# Designing a minibinder for a CI repressor domain protein

The target was a protein from Micrococcales annotated as containing a bacteriophage CI repressor N-terminal domain. The sequence used here may represent just one domain.

Target sequence: MTYLEQLRSNIGAEIGRRGLTYQAAAEALGISKGTFSAKLHGRVQRSSRASFRLDELMRLARWLGVPFSTLVAGFDEAELLEDELVSAS

The starting design, a helical minibinder of 89 residues: MSEEELREVIEAFRIIAEKNLPGGKRFWKEVEREYEKRKGKAKTLKEKLELFFDIMADKLVKNYAKGKNKKAKRKALRAKFKAFVALAD

Computed backbone of the complex, before any changes:
Amino acid sequence: MTYLEQLRSNIGAEIGRRGLTYQAAAEALGISKGTFSAKLHGRVQRSSRASFRLDELMRLARWLGVPFSTLVAGFDEAELLEDELVSAS
Amino acid sequence: MSEEELREVIEAFRIIAEKNLPGGKRFWKEVEREYEKRKGKAKTLKEKLELFFDIMADKLVKNYAKGKNKKAKRKALRAKFKAFVALAD
């Protein structure tokens, strides 16, 4: 799982854990639900993959009530320091 | 990207490092010192973020990389951090 996939998973999990909706999250960011869904799933938009901007991630953290460090801590430093090729065996 | 956003990202990674790395506070002081020494050479906020993550990758490998694959581990860390920098536009 890539870092960005983990980040998107963390966002979805925090929304679900709180019983919130993607519509509410989109409203908190000032974007459409369709745009929010594209960013959350890494879908292609205008020939490029959609992704959250840094300011959007900070807004999500505030809206969810979690520290920004918690939201972006989608990696374990030990896992990051292991060579992916070595880990895959 | 704003000055506040840069500060929040750096603070988030300080928190992550201090919580998850053995000797993380000492590691952070090394990162902070090197960044403060070099940040004046980065002209834009995005360049400062890039510099910060370059220092992070180098220091993580120096302090925590195990085995013979340090070059590959540094490359993987830089790729991960480059994905994060892309969030800043």
């Amino acid at each position: 799982m890539t870092y960005l996939e983990q980040l998107r998973s963390n966002i979805g999990a925090e929304i679900g854990r709180r019983g919130l909706t993607y519509q509410a999250a989109a409203e908190a960011l000032g974007i459409s639900k369709g745009t929010f869904s594209a960013k959350l799933h890494g879908r292609v938009q205008r020939s490029s993959r959609a992704s959250f901007r840094l300011d959007e991630l900070m807004r999500l953290a505030r809206w969810l009530g979690v520290p920004f460090s918690t939201l972006v801590a989608g990696f374990d430093e030990a896992e990051l320091l292991e060579d992916e090729l070595v880990s895959a065996s | 990207m704003s000055e506040e956003e840069l500060r929040e990202v750096i603070e988030a990674f300080r928190i992550i490092a201090e919580k998850n790395l053995p000797g993380g506070k000492r590691f952070w002081k090394e990162v902070e010192r090197e960044y403060e020494k070099r940040k004046g050479k980065a002209k834009t906020l995005k360049e400062k973020l890039e510099l910060f993550f370059d220092i992070m990758a180098d220091k993580l490998v120096k302090n925590y990389a195990k085995g013979k694959n340090k070059k590959a581990k540094r490359k993987a860390l830089r790729a991960k951090f480059k994905a994060f920098v892309a969030l800043a536009d």

The site combined the target's N-terminal residues T2, Y3 and L4 with helical surfaces around L54, M58, F68 and V72. Beyond F75, it continued into an acidic stretch that included D76, E79 and D83.

Each trial made one mutation in the binder's parent sequence, meaning the best design up to that point. All structures and binding effects were predicted by a model, and experiments might give different answers.

## Helices 1 and 4

Trial 1 made L77→M in binder helix 4, where the leucine lay against target L80. The result was a predicted loss, and leucine stayed. Methionine still touched L80, while binder F81 gained contact with target F75 and binder K80 lost target Y3. The more flexible side chain may have held this region less firmly.

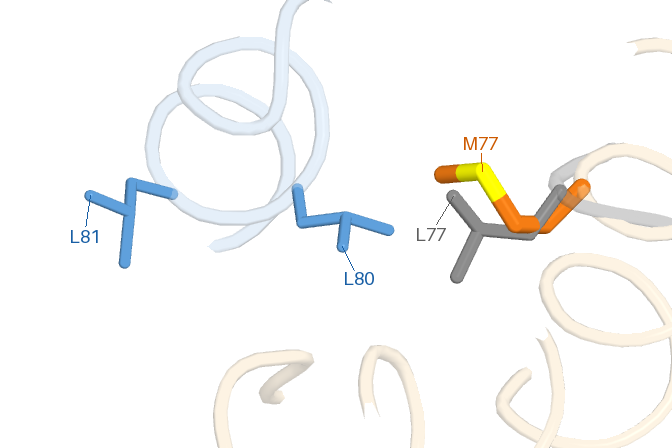
L77→M beside target L80 and L81, with the old side chain gray, the new one orange and target residues blue. In every panel, a dashed line is a polar contact in that particular model; the text follows the consensus of the predictions, so the two can differ.

Trial 2 tested E5→D in helix 1. The glutamate rested on target M58, close to the negative charge of target D55. The modelled interface deteriorated, so the mutation was dropped. Aspartate kept the M58 contact and avoided the close approach to D55, which suggested that easing repulsion did not compensate for a shorter side chain.

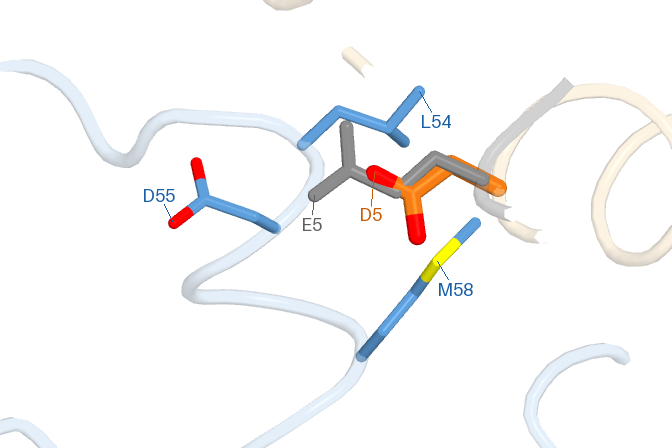
E5→D with target L54, D55 and M58.

In trial 3, A83→E replaced a helix 4 alanine that touched target L4. This brought a predicted gain and entered the parent sequence. Glutamate kept that contact and added a hydrogen bond to the L4 backbone, while binder K73 met target L80. Backbone NH groups at the start of a helix often lack partners, so a carboxylate probably suited this spot.

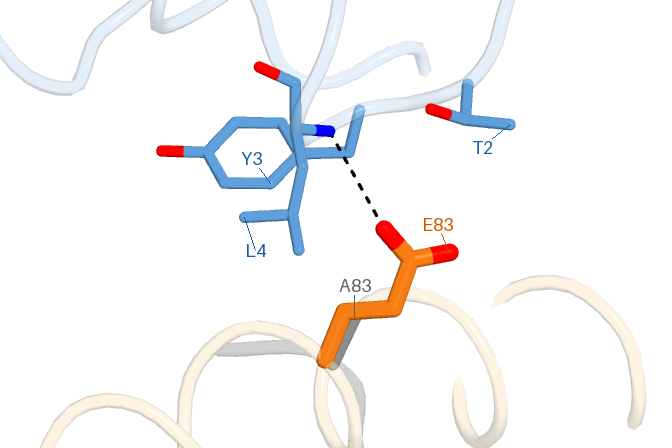
A83→E with target T2, Y3 and L4.

Trial 4 made E5→S, at the glutamate lying on target M58 near D55. A predicted loss followed, and E5 was retained. Serine removed the charge and still touched M58. As with aspartate, a short side chain may have covered that methionine less effectively.

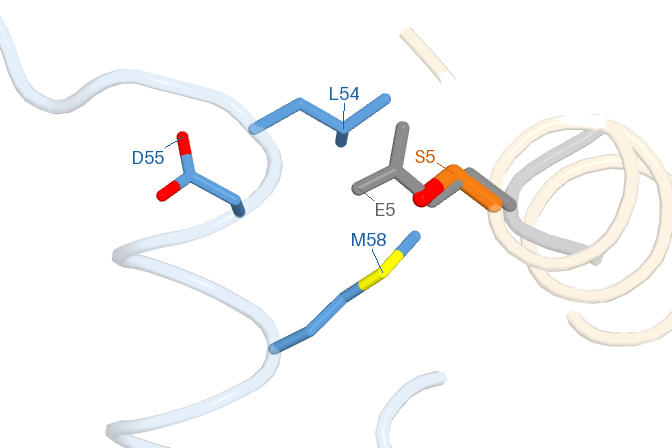
E5→S with target L54, D55 and M58.

Trial 5 introduced A12→E where helix 1 met target F68 and S69. The modelled interface deteriorated sharply, and alanine was kept. The variant could not be placed reliably on the target, so its contacts were unknown. A larger, charged residue probably could not fit where the helix passed so close to an aromatic ring.

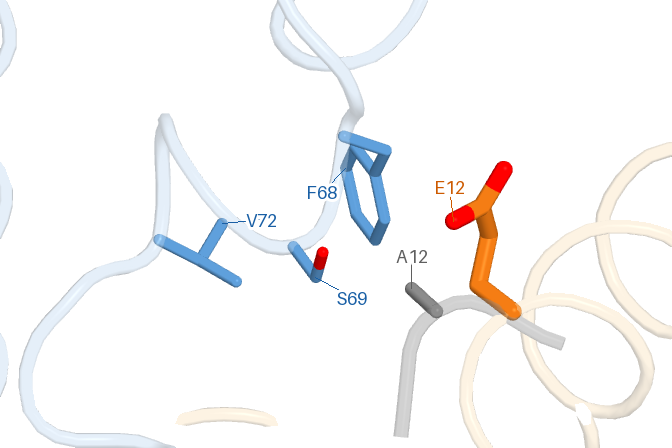
A12→E with target F68, S69 and V72.

## The surface around target V72 and F75

In trial 6, F81→A changed a helix 4 phenylalanine that leaned on target F75. The modelled interface improved, and A81 was carried forward. Alanine still touched F75, and binder F13, F53 and L60 gained contacts with target V72, F75 and D76, respectively. Removing the ring may have let helices 1 and 3 settle closer to the target.

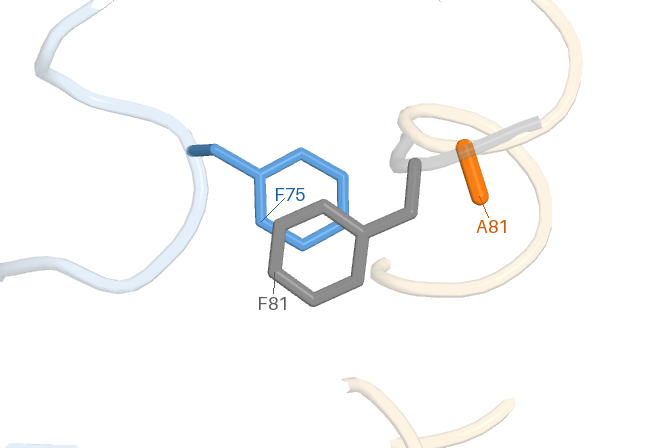
F81→A with target F75.

Trial 7 tested L60→I in helix 3, where leucine touched target F75, D76 and L80. The prediction was essentially unchanged, and the parent sequence stood. Isoleucine retained only L80, and binder I16 lost target V72. These contact losses did not explain the neutral result, unless they contributed little.

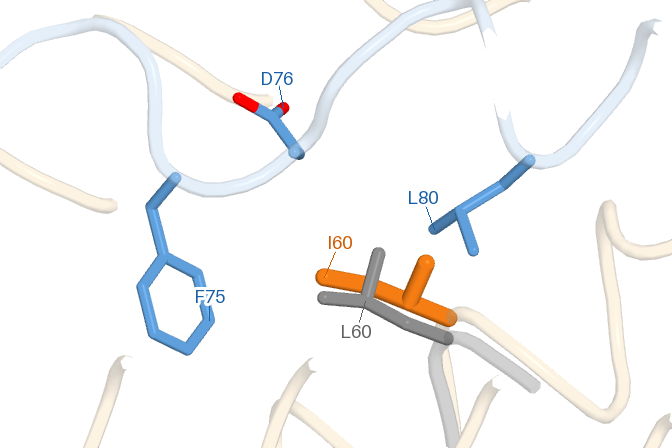
L60→I with target F75, D76 and L80.

Trial 8 made I16→Y at a helix 1 residue nestled against target S69, V72 and A73. The predicted loss was large, so isoleucine remained. Tyrosine left those partners and instead touched target D76, forming a hydrogen bond with it. The ring was probably too bulky for the original niche, and the polar contact seemed a poor exchange for close nonpolar packing.

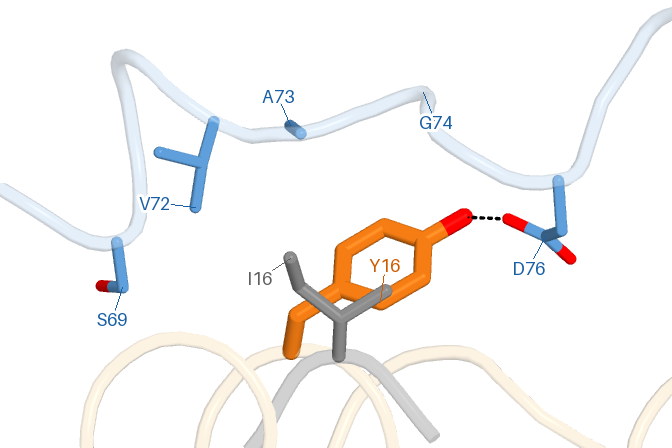
I16→Y with target S69, V72, A73 and D76.

## The patch around target Y3

Trial 9 applied F84→A to helix 4, whose phenylalanine sat among target Y3, L54 and V72. The modelled interface deteriorated greatly, and the mutation was discarded. No dependable binding arrangement emerged. The ring had bridged separate segments of the target, and a methyl group probably left that space unfilled.

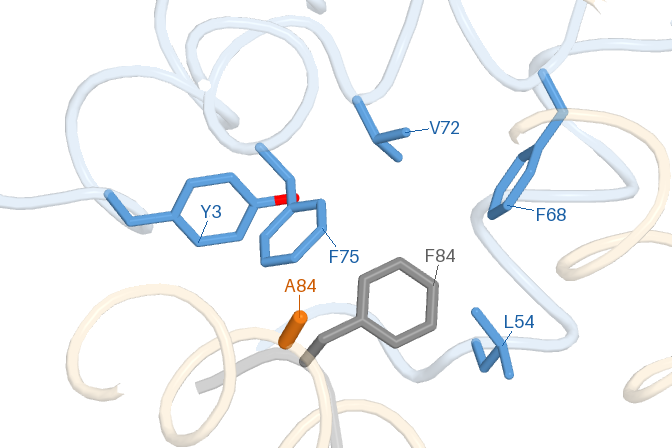
F84→A with target Y3, L54, F68, V72 and F75.

In trial 10, F84→N replaced the same ring between target Y3, L54 and V72. This too gave a large predicted loss, leaving F84 in place. The binder's position was again uncertain. Asparagine would have supplied less volume and put a polar amide in largely hydrophobic surroundings, either of which could account for the result.

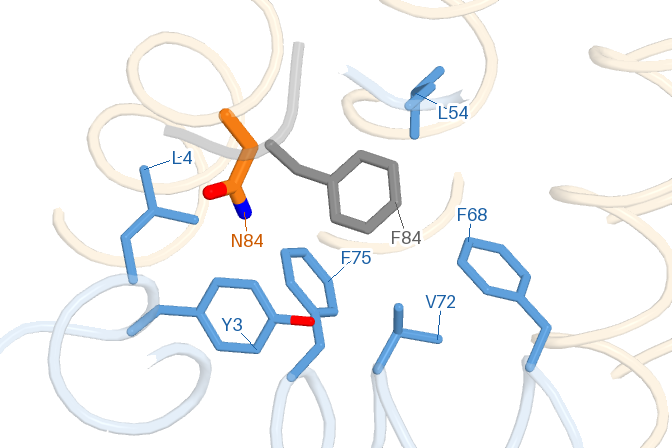
F84→N, overlaid on the earlier design's pose, with target Y3, L4, L54, F68, V72 and F75.

Trial 11 tested E83→L. In the parent sequence, the glutamate touched target T2, Y3 and L4, with hydrogen bonds to T2 and to the backbone of Y3 and L4. The outcome was a predicted loss, and E83 stayed. Leucine touched only L4 and made none of those bonds. Elsewhere, binder E8 gained a salt bridge to target R62, and binder M1 lost target L54. Since glutamate outperformed both alanine and leucine, its advantage probably lay in hydrogen bonding.

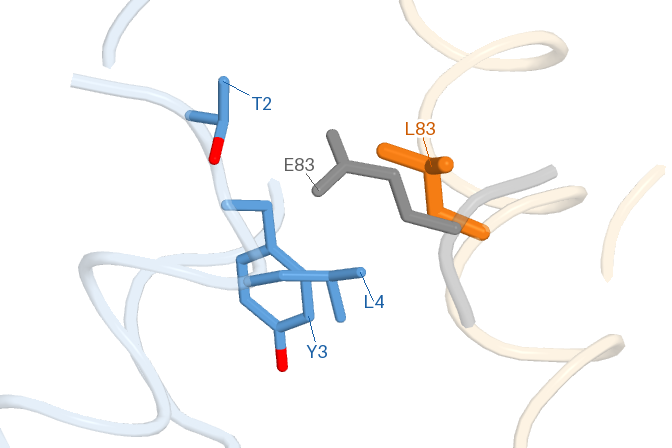
E83→L with target T2, Y3 and L4.

## The hydrophobic centre and its borders

Trial 12 made I15→E in helix 1, where isoleucine rested against target S69. The modelled interface improved, and E15 joined the parent sequence. Glutamate formed a hydrogen bond with S69, plausibly a better match for a polar serine than a hydrocarbon side chain. Other shifts may also have mattered: binder E5 no longer sat close to target D55, binder I16 lost target A73, and binder E83 lost its hydrogen bond to target T2.

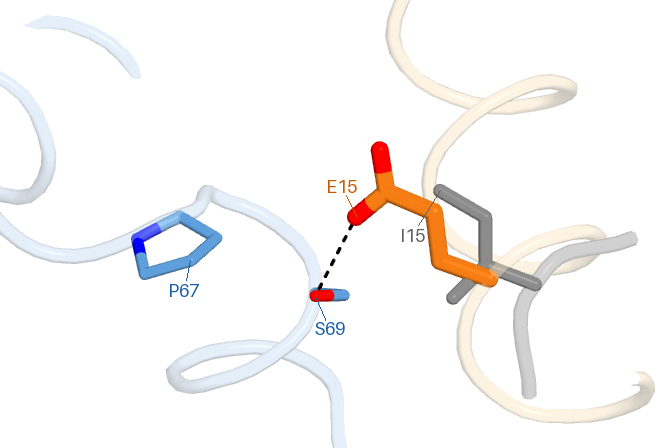
I15→E with target P67 and S69.

In trial 13, F84→W changed the ring that contacted target Y3, L54 and V72. A large predicted loss ruled it out. Tryptophan kept those partners, added target F68 and F75, and hydrogen-bonded to Y3. Elsewhere, binder V9 and L77 gained contacts, but binder F13, L60 and Y64 lost target V72, D76 and L80, respectively, and binder E5 again approached target D55. The larger ring may have enriched its own contacts while disturbing the fit around it.

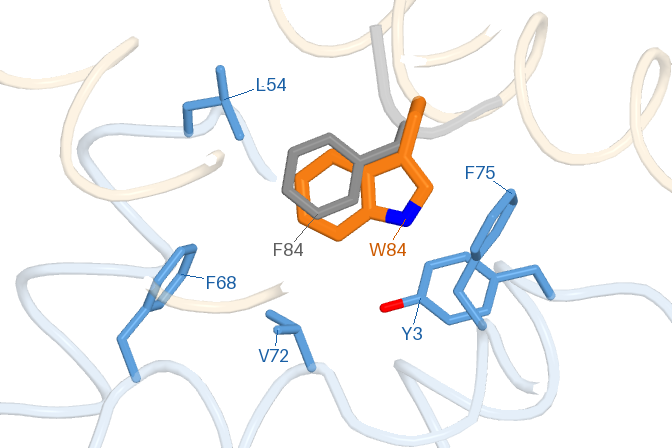
F84→W with target Y3, L54, F68, V72 and F75.

Trial 14 tested E5→M, at a glutamate that now touched only target M58. The modelled interface was about as good as before, and the mutation was not adopted. Methionine reached target L54 and D55 as well as M58. Together with the aspartate and serine results, this suggested that length mattered more than charge here, although those trials had different parent sequences.

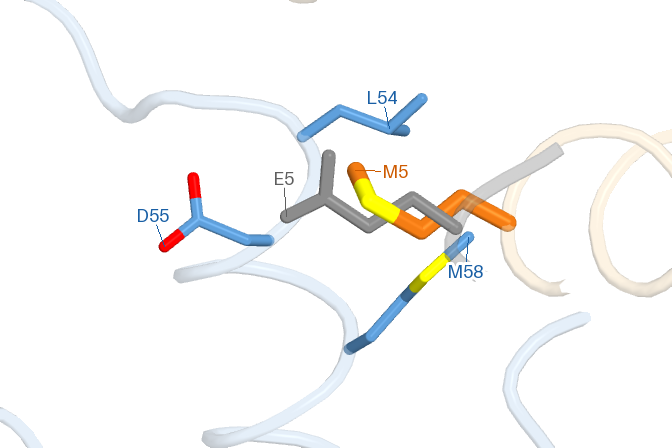
E5→M with target L54, D55 and M58.

Trial 15 introduced L87→W near the end of helix 4. The leucine touched target L4 and L54, and its backbone formed a hydrogen bond with that of L54. The modelled interface deteriorated severely, so L87 was kept. There was no trustworthy placement to inspect. The bulky indole may have prevented the close approach needed for the backbone bond.

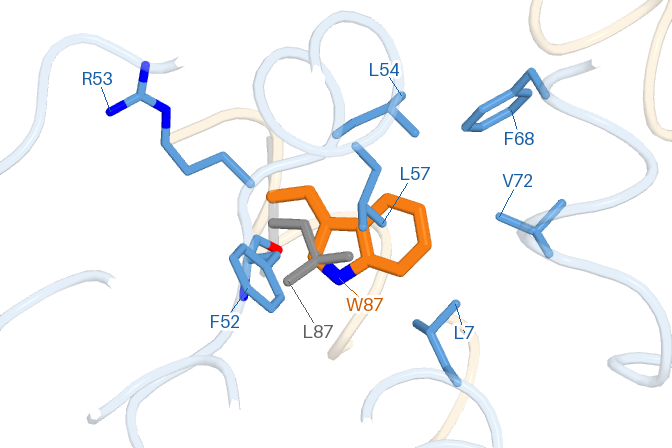
L87→W with target L7, F52, R53, L54, L57, F68 and V72.

## Helix 4, from the acidic stretch to target Y3

Trial 16 made K73→H, where lysine lay along target E79 and formed a salt bridge with target D83. The prediction hardly moved, and the parent sequence kept lysine. Histidine hydrogen-bonded to D83 and touched target L80, while binder A76 lost target E79 and binder L77 lost target D76. One polar interaction apparently could stand in for another at this edge.

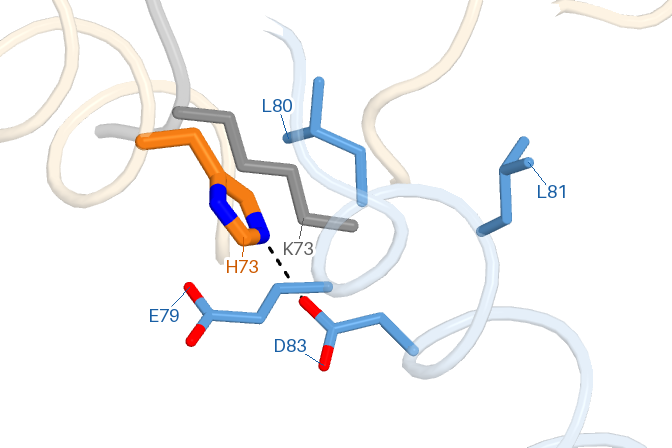
K73→H with target E79, L80, L81 and D83.

In trial 17, F84→L replaced the phenylalanine spanning target Y3, L54 and V72. It produced a predicted loss, milder than the earlier ones at this position, and was set aside. Leucine reached only Y3. Binder M1 also lost target L54, and binder E5 came close to target D55. A medium-sized hydrophobic side chain probably filled only part of the ring's space.

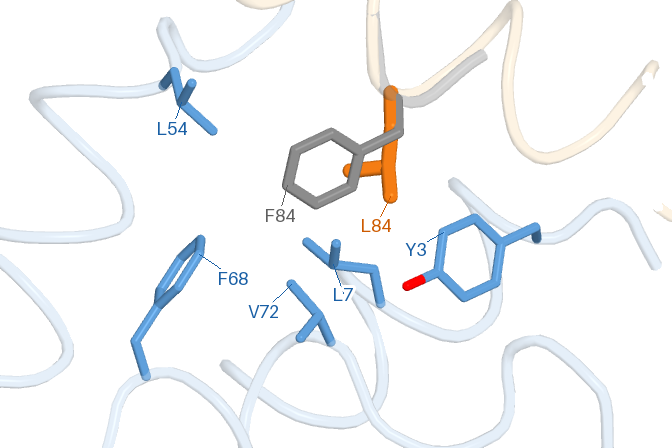
F84→L with target Y3, L7, L54, F68 and V72.

Trial 18 tested F84→Y in the same pocket of target Y3, L54 and V72. The modelled interface deteriorated sharply, and phenylalanine remained. Tyrosine kept Y3 and V72 but lost L54. Binder I16, Y64 and K73 lost their contacts with target V72, L80 and E79, respectively, while binder E5 and V9 gained target D55 and F68. The added hydroxyl, with no evident hydrogen-bond partner, may have been costly to bury and shifted the binder.

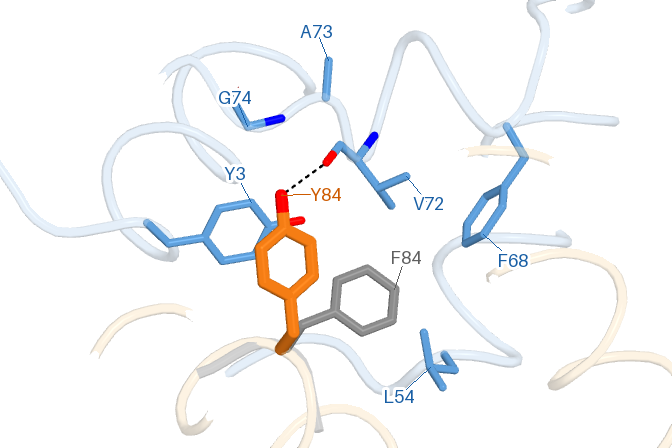
F84→Y with target Y3, L54, F68 and V72.

## The interface as a whole

The best design was the one from trial 12, carrying A83→E, F81→A and I15→E. Together these mutations gave a large predicted gain over the start, with a confidently modelled interface.

Final sequence: MSEEELREVIEAFREIAEKNLPGGKRFWKEVEREYEKRKGKAKTLKEKLELFFDIMADKLVKNYAKGKNKKAKRKALRAKAKEFVALAD

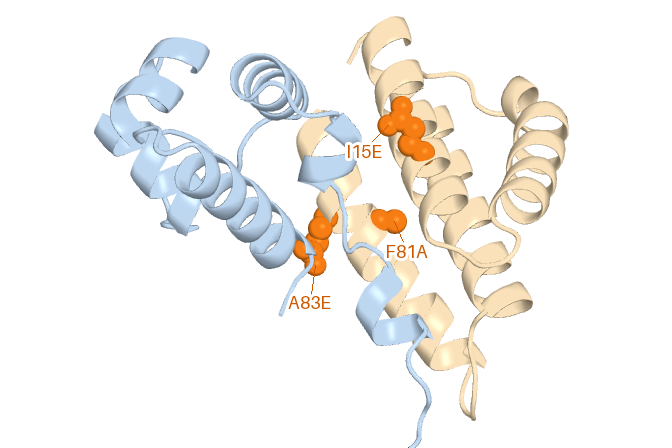
The final complex, with the target pale blue, the binder pale orange and side chains that differ from the start shown as orange spheres.

The predictions favored a hydrophobic centre with closely matched side-chain sizes. Binder position 84 did best with phenylalanine against target Y3, L54 and V72, since smaller, larger and more polar replacements all fared worse. Around it, the preferred binder residues were L87 against target L4 and L54, I16 against target S69 and V72, and small alanines at 12 and 81, facing target F68 and F75. Each of those positions was compared with only one alternative.

At the borders, the predictions favored glutamates that could form hydrogen bonds: binder E83 with the backbone of target Y3 and L4, and binder E15 with target S69. Binder position 5 accepted either glutamate or methionine beside target M58, and position 77 preferred leucine to methionine. Isoleucine at 60 and histidine at 73 were tolerated without benefit.

The binder changes to avoid, by these predictions, were shortening residue 5, putting a long charged side chain at 12, placing bulky rings at 16, 81 or 87, making 83 nonpolar, and replacing F84.